Nanobody design against an XRE family transcriptional regulator from Burkholderiaceae

Target, possibly one domain of the protein: MERHNRCFGRVLRRLRRDMHLSQKDLAVHAGVDRTYISLLELGRRSPTLESIVALAAALKIPLSRLFAELEVEIARDVD

Starting nanobody, numbered sequentially along the chain: QVQLVESGGGVVQTGDSLMLSCTVSGHTYFVFLLGWFRQTPRKQREFVAAIKWSDGSTIYGNSVKGRFTVSRDNAKNMVYLRMNSLKPEDTAVYFCAVRAGLFNNLTNEESYLYWGQGTQVTVSS

The predicted pose of the binder on its target:
């Protein structure tokens, strides 16, 4: 399960950077703690469903796109 | 992905009541809270009231508590702000806005993702 958290973290960081958002900006927009964003991006925390929904909204993308990105990232992670 | 349109603003007299509407359209599945804010030329935006999307529970700013009521019509995707006992200091442009997540201060405008264009309320002496 740590593998999936690492993959989610990489996807989240990539999508955030594509939007030119700091971790603080994303946290404010998603209504979550900035430290939580940092832990998610490092793969040190498993995201809750509520936070995934809030993060996708803050990133201005549909949930389906977020999960498509995650599927691709997991498929590339040959650990 | 979400559009918000306020309506119902106008010019009224001190002591009057007025009801504002906010129509919410688009992809609303992420919405935890709809808030009403107001802006005067000399002040930063002030939190007025909010309603939680899921259960209809409400939050009010101190300056409007007891005078204003926020409610939601789920079938119409509309939210209302009924303003009673209006005072000249209630004169402002009123905005509705929506946010995800409940972690941060619910009155912080920076956490609101989508905003309407606003409707003017003017309360005469």
């Amino acid at each position: 399960m740590e593998r999936h958290n690492r993959c989610f973290g990489r996807v989240l960081r990539r999508l955030r950077r594509d939007m030119h958002l700091s971790q603080k900006d994303l946290a404010v927009h998603a209504g979550v703690d900035r430290t939580y964003i940092s832990l998610l991006e490092l793969g040190r925390r498993s995201p809750t469903l509520e936070s995934i929904v809030a993060l996708a909204a803050a990133l201005k993308i549909p949930l389906s796109r977020l999960f498509a990105e995650l599927e691709v990232e997991i498929a590339r992670d040959v650990d | 992905q979400v559009q918000l349109v306020e309506s119902g603003g106008g010019v009224v007299q001190t002591g009057d009541s007025l009801m504002l509407s906010c129509t919410v359209s688009g992809h609303t599945y992420f919405v935890f809270l709809l808030g009403w804010f107001r802006q005067t030329p000399r002040k930063q935006r002030e939190f007025v009231a909010a309603i939680k999307w899921s259960d209809g529970s409400t939050i009010y700013g101190n300056s409007v508590k007891g005078r204003f009521t926020v409610s939601r019509d789920n079938a119409k995707n509309m939210v209302y702000l009924r303003m009673n006992s209006l005072k000249p200091e209630d004169t402002a442009v009123y905005f509705c806005a929506v946010r995800a997540g409940l972690f941060n201060n619910l009155t912080n405008e920076e956490s609101y993702l989508y905003w309407g264009q606003g409707t003017q309320v003017t309360v005469s002496s």

Binding was never measured; every structure and effect described here comes from a prediction model.

1. Problem: What do Gly101→Thr and Tyr114→Arg, both in the nanobody's CDR3, do to the starting design? Solution: They are predicted to be harmful, and the start remains the running best. Gly101 grazes target Ala30, Gly31 and Ala54, while Tyr114 rests against target Lys60. The variant cannot be placed reliably. Threonine may crowd the surface, or arginine may repel the lysine.

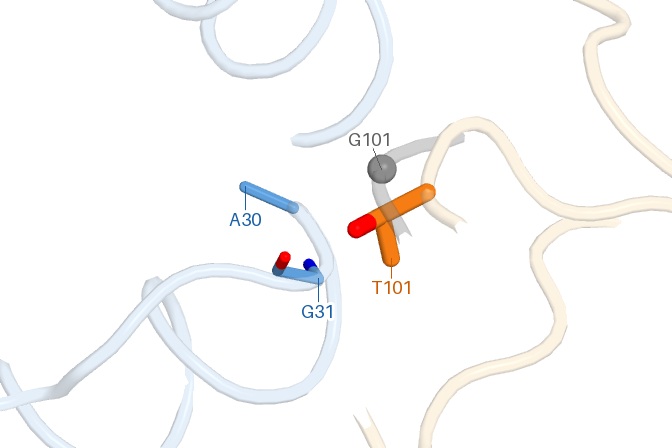
Gly101→Thr overlaid on the earlier pose near target Ala30 and Gly31, with old side chains gray, new ones orange and target residues blue. The close-ups each come from a single predicted structure, whose polar contacts are dashed; a bond that most other predictions lack is treated as absent in the text.

2. Problem: How do Asn108→Tyr and Ser111→Ala in CDR3 fare? Solution: The pair is superior by the score and becomes the running best. Asn108 has no lasting contact, but tyrosine reaches target Val28, plausibly covering its nonpolar side chain. Position 111 only brushes target Val28 and His29, before and after. Binder Gly101 and Leu102 also gain backbone hydrogen bonds to target Ala30 and Gly31, respectively.

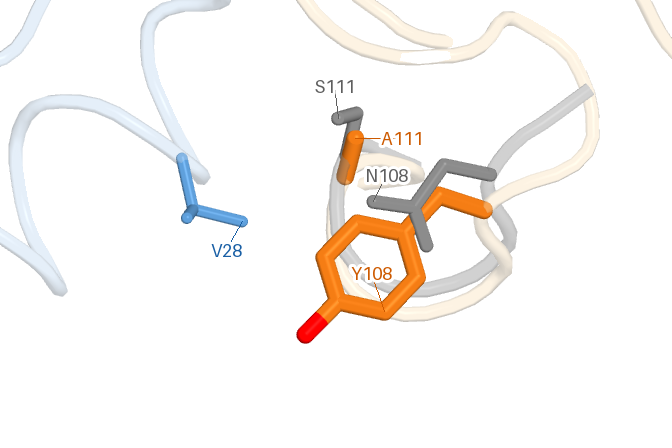
Asn108→Tyr and Ser111→Ala beside target Val28.

3. Problem: What follows from Tyr29→Gln in CDR1 with Asn104→Trp in CDR3? Solution: The nanobody is far less likely to bind, by the model, and both edits are dropped. Tyr29 lies against target Val53 and Leu63, whereas Asn104 has no steady partner. The variant's position is uncertain. Polar glutamine may suit that hydrophobic patch poorly, though the bulky tryptophan could also be responsible.

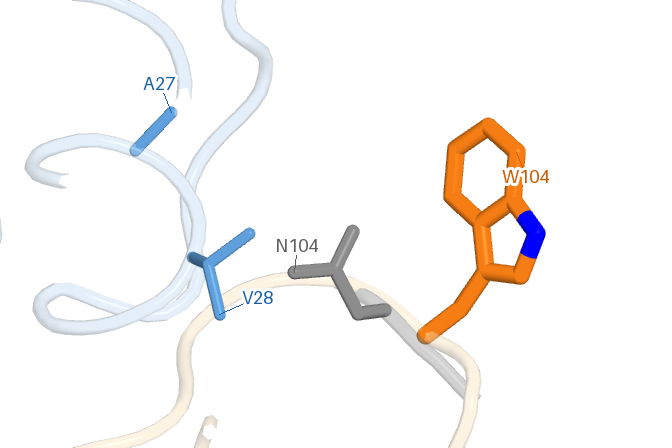
Asn104→Trp overlaid on the earlier pose near target Ala27 and Val28.

4. Problem: What is the effect of Phe103→Leu and Leu113→Phe in CDR3? Solution: They are predicted to destabilize the complex and are not kept. Phe103 covers target Val32 and Asp33 and forms a backbone hydrogen bond with Gly31. Leu113 nestles against target His29, Ala57 and Ala58 and has a backbone hydrogen bond to Lys60. The swap yields no dependable pose, suggesting that shape matters as well as hydrophobicity.

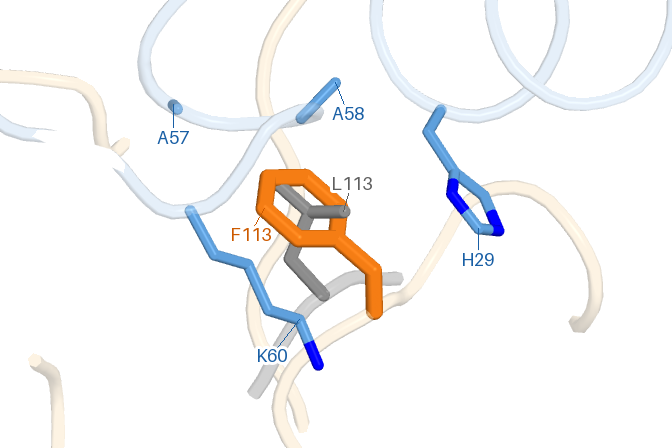
Leu113→Phe among target His29, Ala57, Ala58 and Lys60.

5. Problem: How does the design respond to Phe30→Ala in CDR1 and Leu113→Tyr in CDR3? Solution: It is far inferior by the score, so the running best stands. Phe30 and Leu113 both touch target Ala57, and with both replaced the model finds no convincing arrangement. Alanine may leave a gap on that helix, while tyrosine may be too large for the leucine's place.

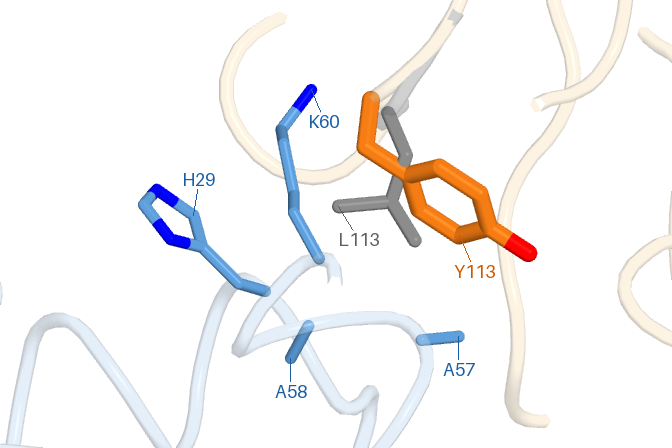
Leu113→Tyr overlaid on the earlier pose near target His29, Ala57, Ala58 and Lys60.

6. Problem: What happens with Trp53→Thr in CDR2 and Asn104→Gly in CDR3? Solution: Together they are predicted to be helpful and give a new running best. Neither position makes a steady contact with the target before or after, so the contacts do not explain the gain.

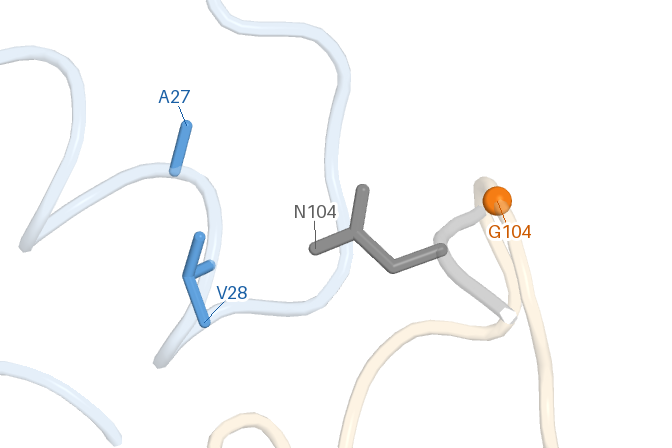
Asn104→Gly near target Ala27 and Val28.

7. Problem: How do Phe103→Met and Thr107→Ser in CDR3 compare with the running best? Solution: They are inferior by the score and are set aside. Methionine keeps the backbone hydrogen bond to target Gly31 and the packing against Val32, but loses Asp33. Position 107 has no steady contact either way. A broad ring probably covers this target loop better than a slender chain does.

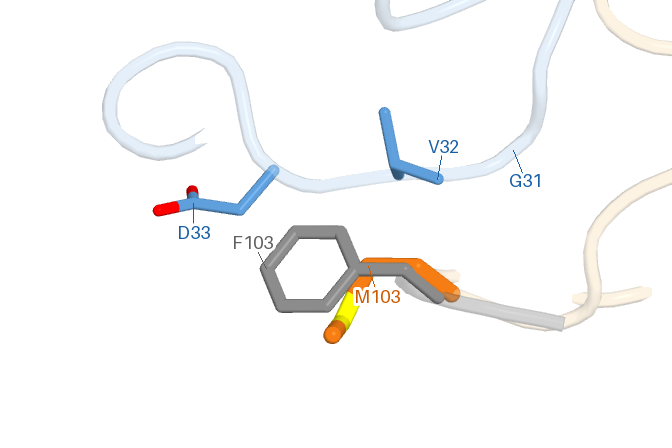
Phe103→Met beside target Gly31, Val32 and Asp33.

8. Problem: What do Gly101→Ser and Phe103→Leu do in CDR3? Solution: The model predicts that they strongly destabilize the complex, and neither is retained. Gly101 and Phe103 bond backbone to backbone with target Ala30 and Gly31, respectively, and the variant has no trustworthy pose. Such close pairing may leave no room for even serine, though losing the ring could also contribute.

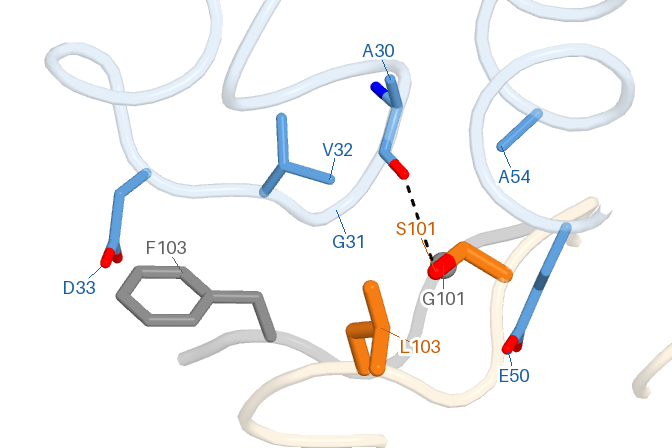
Gly101→Ser and Phe103→Leu with target Ala30, Gly31, Val32, Asp33, Glu50 and Ala54.

9. Problem: What comes of Tyr29→Leu in CDR1 with Phe103→Leu in CDR3? Solution: The pair is predicted to be very harmful and is discarded. Tyr29 normally covers target Val53 and Leu63, and Phe103 covers target Val32 and Asp33. With two leucines the placement is unclear. The smaller side chains may span too little surface, but their separate effects are unknown.

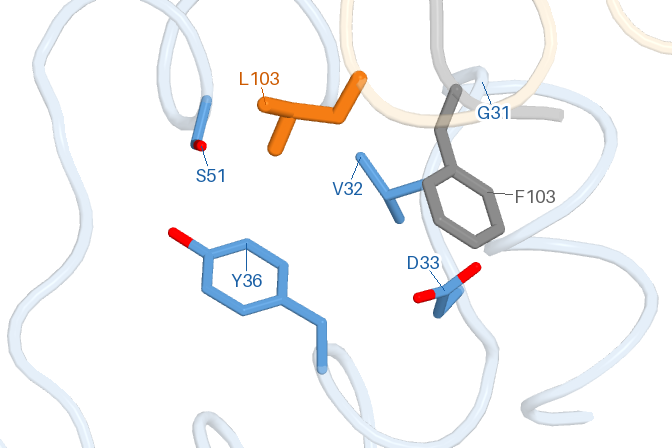
Phe103→Leu with target Gly31, Val32, Asp33, Tyr36 and Ser51.

10. Problem: Where do Tyr108→Phe and Glu110→Thr in CDR3 leave the design? Solution: It is less likely to bind, by the model, and the running best is unchanged. Phenylalanine loses the tyrosine's steady contact with target Val28, while position 110 still only skims target Val28 and His29. The hydroxyl may help seat the ring, although the Glu110 edit could also shift the loop.

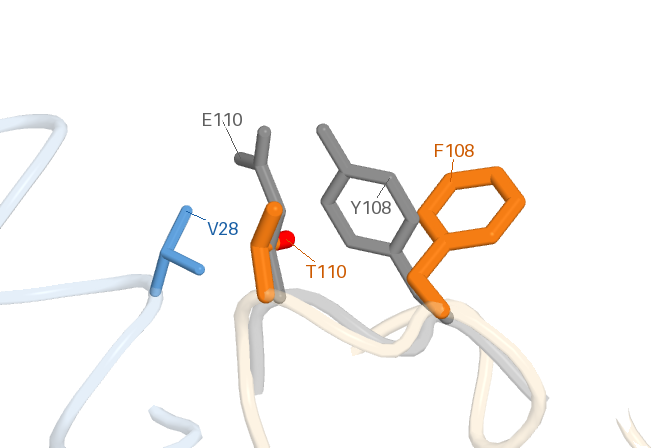
Tyr108→Phe and Glu110→Thr beside target Val28.

11. Problem: What does Ala111→Leu in CDR3 do on its own? Solution: It is predicted to destabilize the complex greatly, so alanine stays. In the running best, Ala111 now sits against target Val28. With leucine the model cannot settle on a pose, which suggests room for a methyl group but not for a larger, branched side chain.

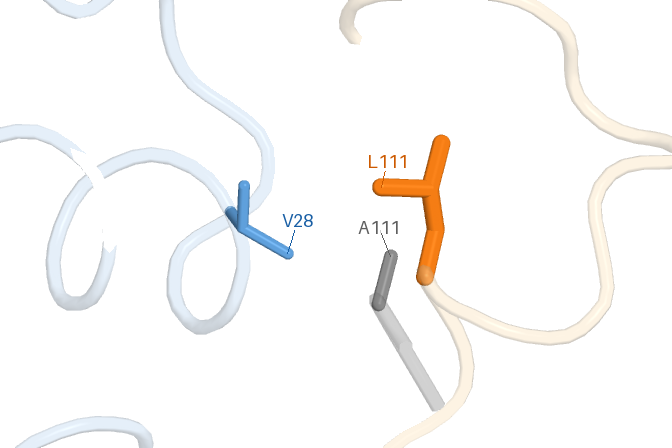
Ala111→Leu beside target Val28.

12. Problem: How does Leu113→Trp in CDR3 perform alone? Solution: By the score it is far inferior, and leucine is retained. Leu113 fits against target His29, Ala57 and Ala58, whereas the tryptophan variant cannot be positioned with confidence. Together with rounds 4 and 5, this suggests that aromatic rings are too bulky here.

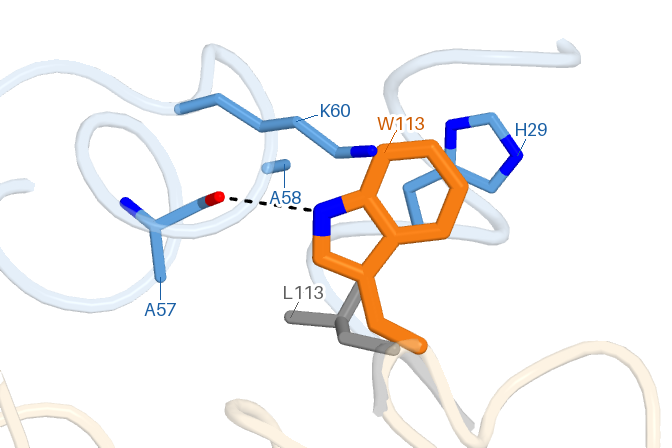
Leu113→Trp among target His29, Ala57, Ala58 and Lys60.

13. Problem: What is the result of Phe32→Lys in CDR1? Solution: This edit is predicted to stabilize the complex and joins the running best. Phenylalanine merely leans on target Glu50, while lysine forms a salt bridge with it. A positive charge probably suits the carboxylate better than a nonpolar ring. Binder Tyr114 also regains its contact with target Lys60.

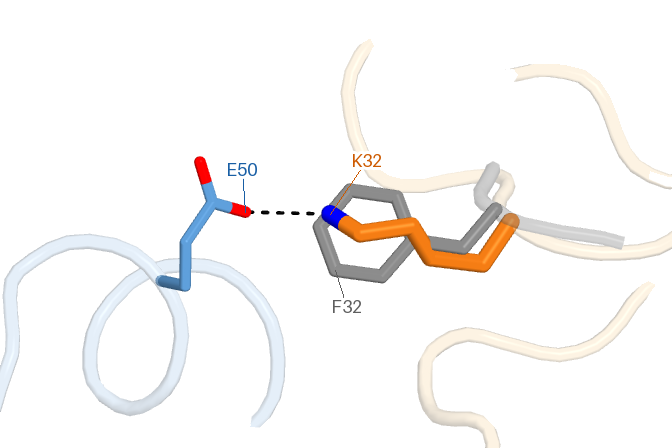
Phe32→Lys beside target Glu50.

14. Problem: What happens when Ala100→Ser accompanies Gly101→Leu in CDR3? Solution: Binding becomes much less likely, by the model, and both edits are left behind. Ala100 touches target Ala54, and Gly101 makes its backbone hydrogen bond with target Ala30. No reliable pose emerges for the variant. Serine brings a hydroxyl to a nonpolar contact, and leucine may push the backbones apart.

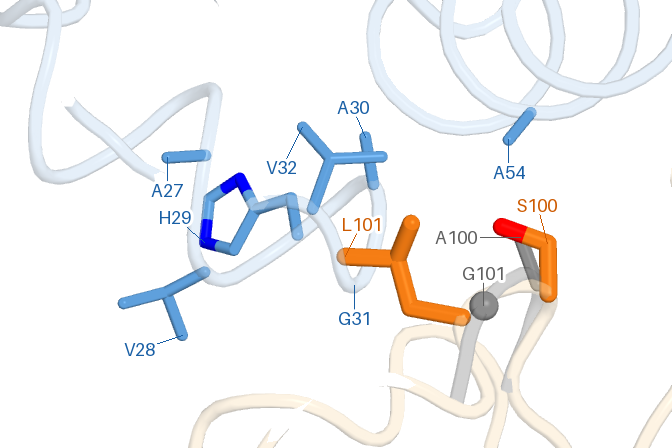
Ala100→Ser and Gly101→Leu overlaid on the earlier pose near target Ala27 through Val32 and Ala54.

15. Problem: And what about Gly101→Leu by itself? Solution: It is predicted to be severely harmful, so glycine remains. The placement is again uncertain, showing that this edit suffices without Ala100→Ser. Threonine, serine and leucine here all appear in inferior designs, so the close approach to target Ala30 probably depends on glycine's small size or backbone flexibility.

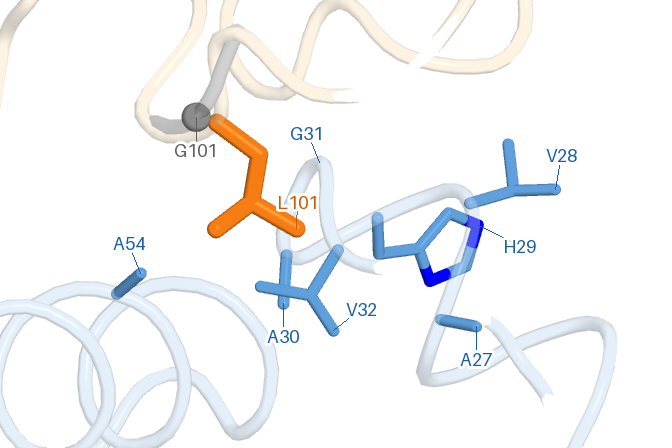
Gly101→Leu overlaid on the earlier pose near target Ala27 through Val32 and Ala54.

16. Problem: How do Val31→Ile in CDR1 and Leu113→Ile in CDR3 fare? Solution: The design is superior by the score, and both edits are carried forward. Position 31 has no steady target contact with either residue. Ile113 keeps the packing against target His29 and Ala57 and the backbone hydrogen bond to Lys60, but loses Ala58. The contacts do not account for the gain, and neither edit can be credited alone.

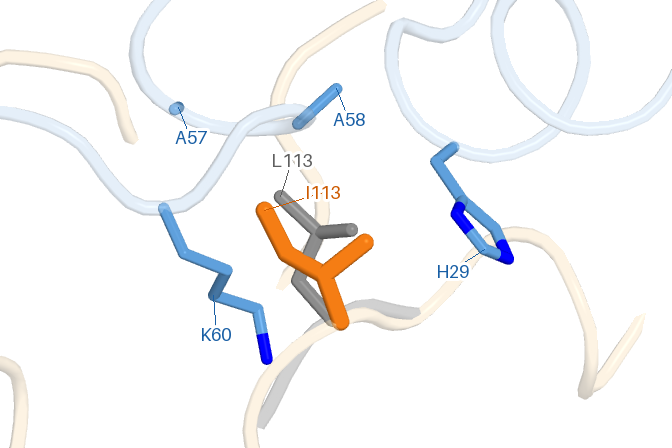
Leu113→Ile among target His29, Ala57, Ala58 and Lys60.

The best design overall comes from round 16. It is far superior to the start by the score, and its interface is predicted with confidence. It carries Val31→Ile, Phe32→Lys, Trp53→Thr, Asn104→Gly, Asn108→Tyr, Ser111→Ala and Leu113→Ile.

Final nanobody: QVQLVESGGGVVQTGDSLMLSCTVSGHTYFIKLLGWFRQTPRKQREFVAAIKTSDGSTIYGNSVKGRFTVSRDNAKNMVYLRMNSLKPEDTAVYFCAVRAGLFGNLTYEEAYIYWGQGTQVTVSS

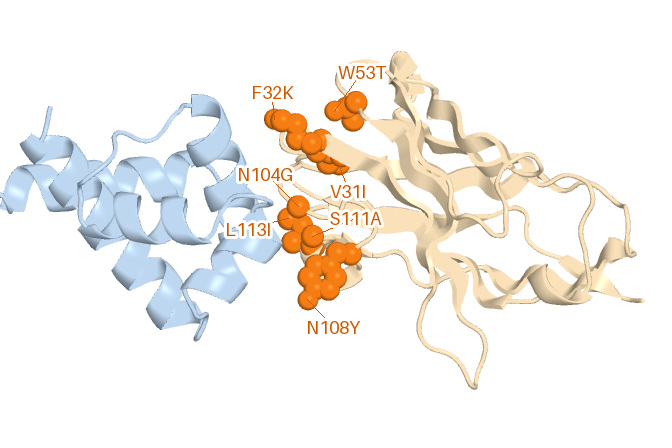
The final complex, with the target pale blue, the binder pale orange and side chains that differ from the start as orange spheres.

For this target, the predictions favor a CDR3 whose residues 101 to 103 pair backbone to backbone with target Ala30 and Gly31, with glycine at 101 and phenylalanine at 103 over target Val32 and Asp33. They favor lysine at binder position 32 opposite target Glu50, Tyr108 and a small Ala111 near target Val28, and isoleucine or leucine at 113 against target His29 and Ala57.

The best design also keeps Tyr29 on target Val53 and Leu63, Phe30 on target Ala57, Ala100 on target Ala54, and Gln1 and Tyr114 at target Lys60, though none of these is edited alone. The predictions argue against any side chain at 101, added bulk at 111 and aromatic rings at 113. More tentatively, since those edits come in pairs, they disfavor giving up the rings at 29, 30 and 103.